Designing a minibinder against a DauR-like HTH protein

A lone tryptophan marks one end of the binding site on the target, a transcriptional regulator DauR-like HTH domain-containing protein. From there the site runs across nonpolar helix and strand surfaces into a region of mixed polarity. The binder, 66 residues long, lays two helices across it. All structures and binding effects here are computed, and none has been checked by experiment.

Target sequence: MTGPADHPFVQAVKPLVDAMGGEMVAPDQAQGDDVVLAWEGQDRVAVRLPHLSDSLDHILAELQRRHGMPLAELDRKTKQSVVRILEARGAFSIRHGVETVAGALGVSRFTIYNYLNRENAAKATD

Starting binder: PPLTDEERRQRFARRRLARLYRTADRGSRALARTLADAGDGQAPEKLADFKRQANRLIEKIARRFN

Each variant is built from the best design so far, and its swaps carry forward only if it outperforms that design. Residues belong to the binder unless marked as the target's.

1. What does R9Y/R19M/I61T do to the starting design? Predicted binding stays about the same. Y9 trades packing on target S93 and I94 for contact with target Y113, M19 gives up a salt bridge to target E87 and meets target A19, and T61 keeps only target M20 of its former partners. Gains and losses may cancel.

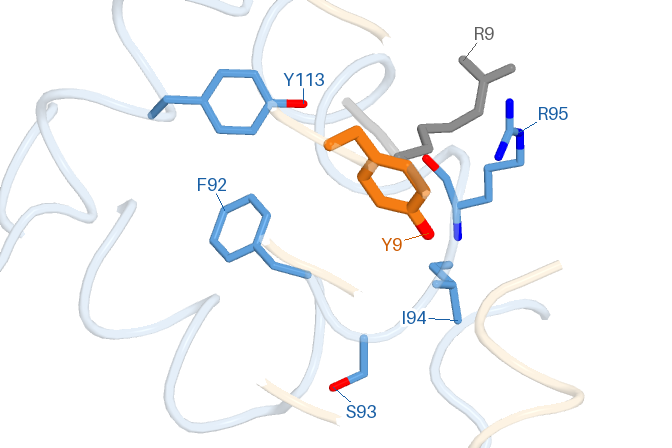
R9Y, with the old side chain gray, the new one orange, and target residues including S93, R95 and Y113 blue. Dashes in these pictures mark polar contacts in a single prediction; the discussion ignores those that don't recur across predictions.

2. How does I61L fare? It scores level with the start. Leucine rests against target M20, L49 and P50 just as isoleucine does, suggesting that this nonpolar patch accepts either shape.

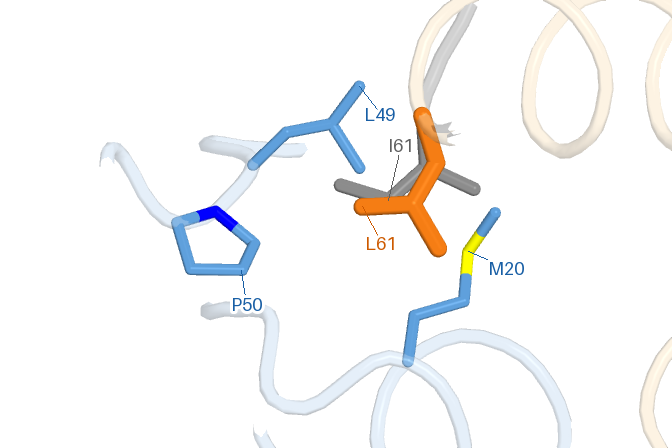
I61L beside target M20, L49 and P50.

3. What follows from L31V/L57Y/R64V? The variant underperforms badly in silico. Beforehand, L31 and L57 sit in nonpolar patches and R64 hydrogen-bonds to target P50 and H51. Afterward the binder cannot be placed reliably, so the contacts cannot show which swap is responsible.

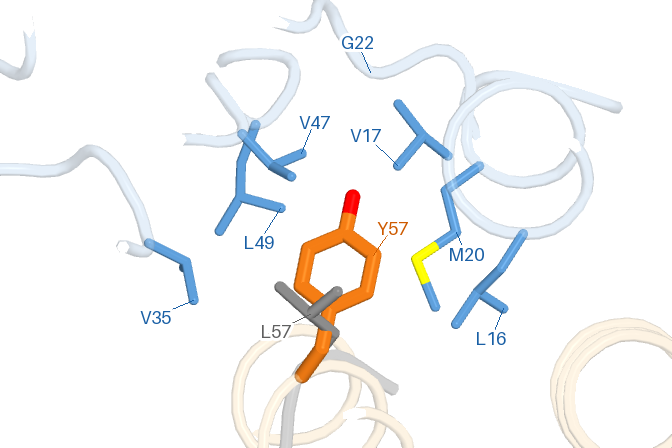
L57Y among target L16, M20, V35, V47 and L49.

4. Does L35I/R64Y/F65I change the prediction? The modelled interaction is about as strong as before. Position 35 still only grazes target W39. Y64 replaces hydrogen bonds with packing on target H51, while I65 leaves target L52, R89 and I94 for S93. This end of the second helix appears tolerant.

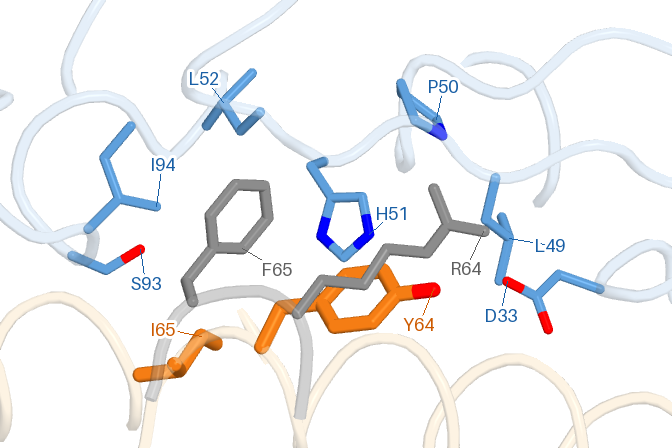
R64Y/F65I near target P50, H51, L52, S93 and I94.

5. What happens with R16Y? It outperforms the start in silico and becomes the best design so far. On the first helix, arginine hydrogen-bonds to the backbone of target A88. Tyrosine bonds to the backbone of target A19 instead and lies against target R89 as well as G90. Its ring and hydroxyl plausibly bridge two parts of the site, outweighing the loss of R19's salt bridge.

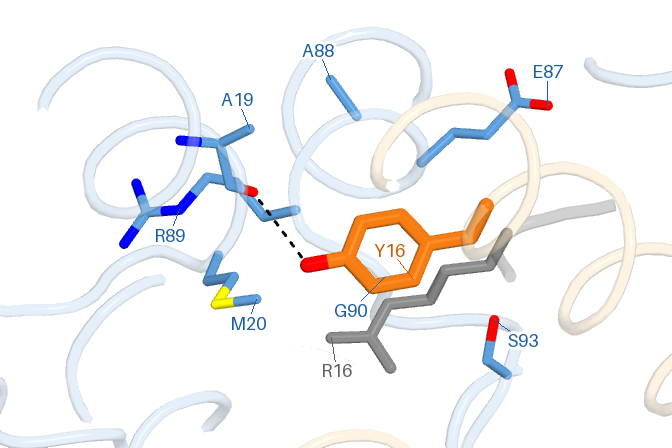
R16Y with target A19, A88, R89 and G90.

6. Does S28A make a difference? Predicted binding is essentially unchanged from the R16Y design. Neither serine nor alanine makes lasting contact with the target from this spot on the first helix.

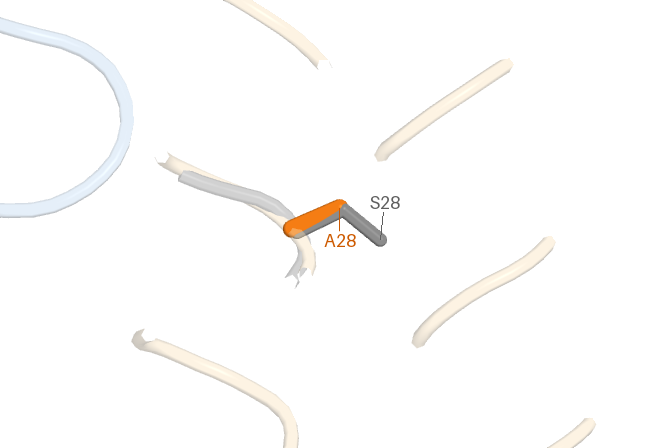
S28A, with no target residue near enough to draw.

7. How does R19L/L35H/D49N compare? It scores below the best design so far. R19 hydrogen-bonds to the backbone of target E87 and A88, whereas leucine finds no steady partner. H35 and N49 both touch target W39. The lost bonds may matter, though no swap is tested alone.

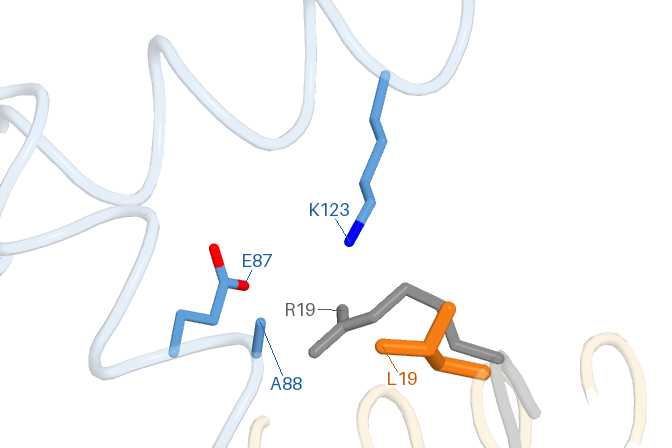
R19L near target E87, A88 and K123.

8. What comes of R11W/Y16L/N66R? The modelled interaction gets weaker. Neither W11 nor R66 engages the target steadily, and L16 loses tyrosine's hydrogen bond to target A19 and most of its packing. Removing the tyrosine seems the likeliest cause.

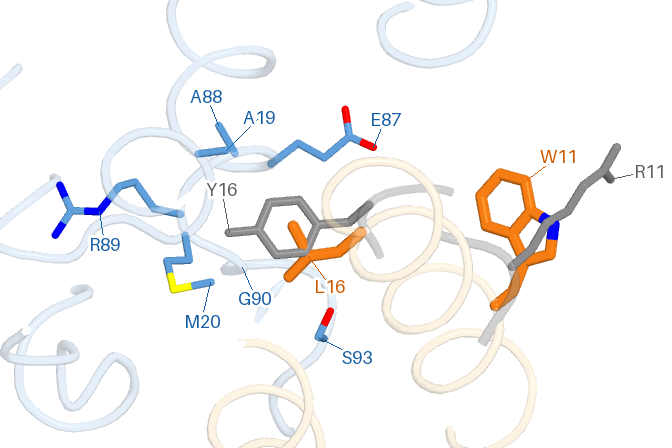
R11W/Y16L with target A19, A88, R89 and G90.

9. What is the effect of L57H? Predicted binding is far weaker. From the second helix, leucine nestles among target M20, V35, L37 and V47. Histidine keeps the first two but exchanges the others for target L49, and L20 and L31 each lose a contact too. A polar ring probably suits this greasy pocket poorly, since burying it without hydrogen-bond partners is costly.

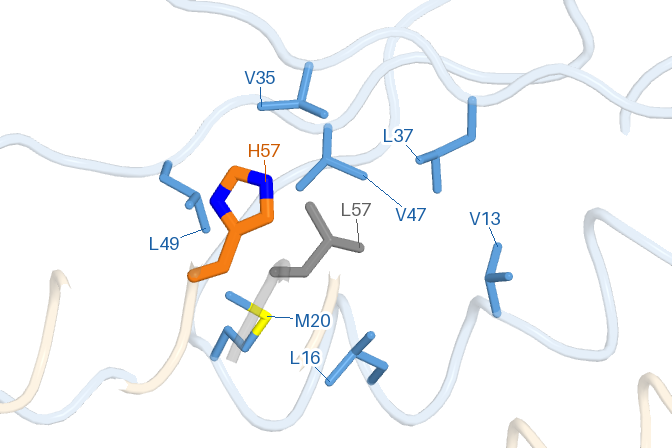
L57H among target M20, V35, L37, V47 and L49.

10. Where does L31K/L35E/D40N land? It scores far below the best design so far, and no dependable bound arrangement emerges. D40N removes a negative charge near target E40, but the other swaps put charges in place of two leucines that cover target W39. Losing that nonpolar cover may outweigh any relief.

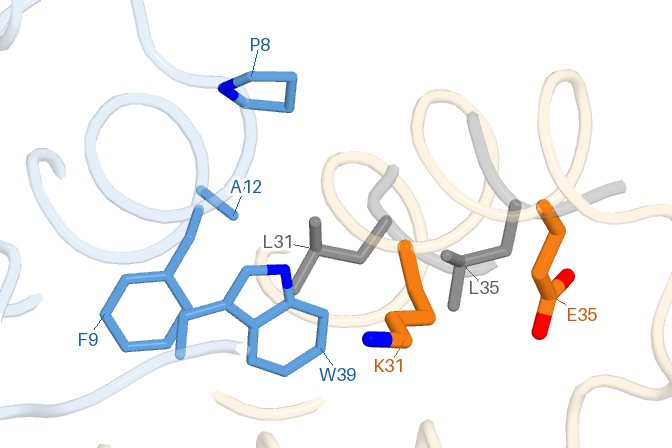
L31K/L35E near target P8, F9, A12 and W39, with the variant laid onto the earlier design's pose.

11. What does T23I bring? It performs about equally in silico. Both side chains lean on target P15 and L16, so the extra nonpolar bulk finds no new partner, and threonine stays.

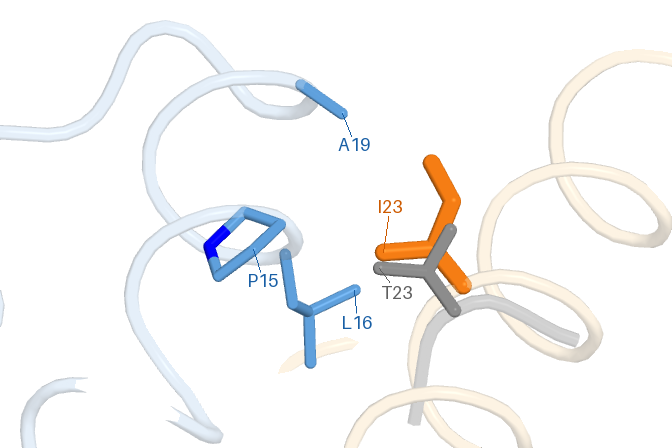
T23I beside target P15, L16 and A19.

12. How does R8H/T34V/A54M turn out? Predicted binding is stronger, and all three swaps join R16Y in the best design so far. H8 and V34 keep their predecessors' contacts with target Y113 and P8, respectively. On the second helix, A54 scarcely reaches target L16, while methionine spans target V13, L16 and L37. Filling that nonpolar space is the likely benefit, although the swaps are not separated.

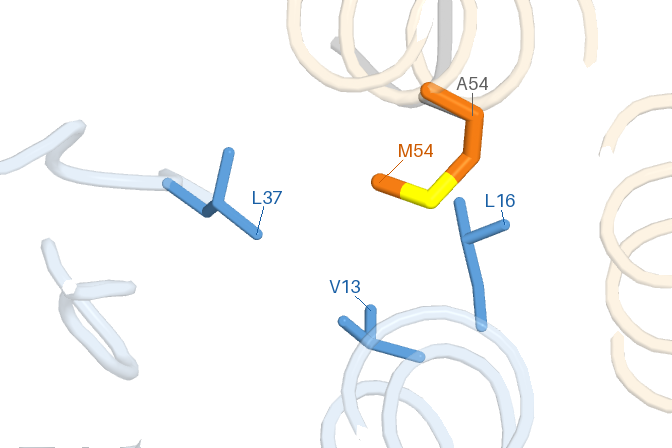
A54M with target V13, L16 and L37.

13. What results from R19H/T23N/L31Y? This variant underperforms in silico. H19 moves from target A88 to A19, N23 lets go of target L16, and Y31 retains target P8, F9 and A12 but loses W39. R9 also sheds contacts with the target loop at S93 to R95, so the cost may be shared.

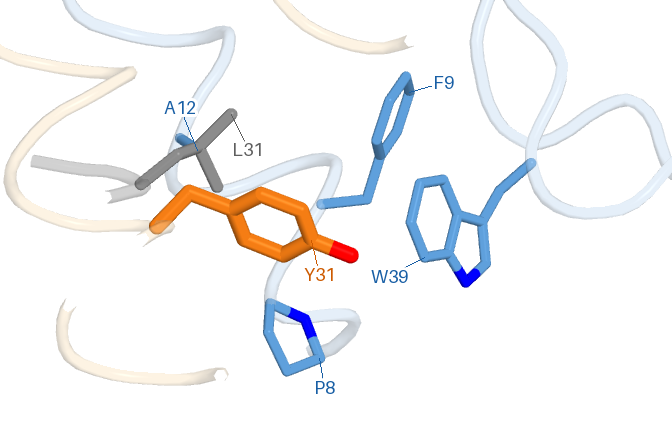
L31Y beside target P8, F9, A12 and W39.

14. How does the design respond to R19A/L20M/F65W? The modelled interaction weakens. Alanine at 19 no longer reaches target A88, and methionine at 20 loses target A19. W65 gains target L52, G90 and I94, yet L57 and I58 both come away from target M20. Extra contact at the edge may not repay a looser center.

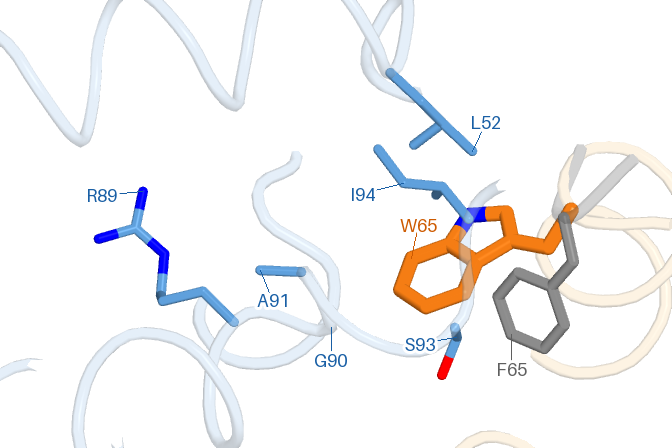
F65W near target L52, G90, S93 and I94.

15. What about F12V/L31E/L57A? It scores far below the best design so far. V12 keeps target F92 but loses Y113 and L116, E31 retains only target P8, and A57 merely brushes target L37. Three nonpolar anchors are diminished together, which probably explains the size of the drop.

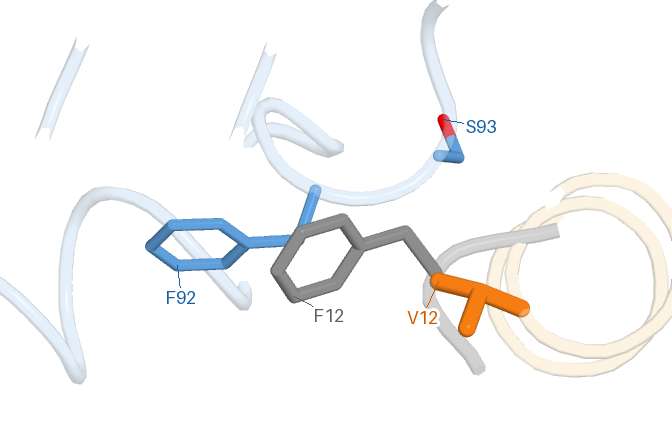
F12V near target F92 and S93, with the old binder laid onto the new pose.

16. What does Y16F/L20K/L31N do? Predicted binding is much weaker, and the binder shifts on the target. F16 lacks the hydroxyl to bond with target A19. K20 leaves target L16, A19 and M20 for a salt bridge with target E87, and N31 holds only target A12. The new charge pair apparently cannot replace the lost packing.

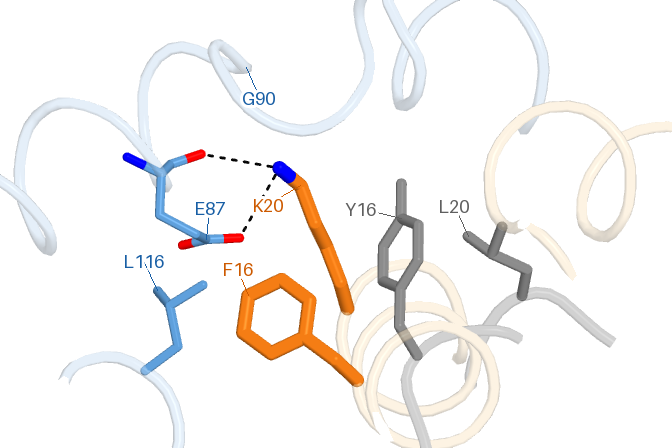
Y16F/L20K near target E87, G90 and L116, with the old binder laid onto the new pose.

The best design overall carries R8H/R16Y/T34V/A54M. It scores far above the start, and its interface is predicted with confidence.

Final binder: PPLTDEEHRQRFARRYLARLYRTADRGSRALARVLADAGDGQAPEKLADFKRQMNRLIEKIARRFN

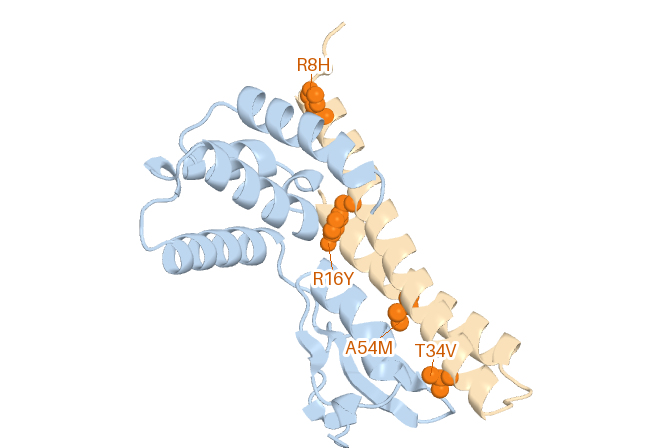
The final complex, with the target pale blue, the binder pale orange and the side chains of R8H/R16Y/T34V/A54M as orange spheres.

For this target, the predictions favor a well-filled nonpolar center. L20, M54, L57, I58 and I61 cover the surface around target L16 and M20 and the neighboring strands. The evidence is clearest for leucine at 57, while 61 accepts leucine or isoleucine. Toward one end, L31, L35 and F50 cover the patch around target F9 and W39. Every variant replacing L31 scores lower, though always with other swaps present.

Toward the other end, the predictions favor tyrosine at 16, which combines packing with a backbone hydrogen bond, and probably a large nonpolar side chain at 12 against target F92, Y113 and L116. Charged residues line the rim in the model: D5 pairs with target R109, R15 with target E87, K46 with target E40, and K60 and R64 with target D33. Positions 23, 28 and 64 allow some variation. The changes to avoid, on these predictions, are polar or charged side chains at 20, 31 and 57, smaller anchors, and extra contact at the edge that comes at the center's expense.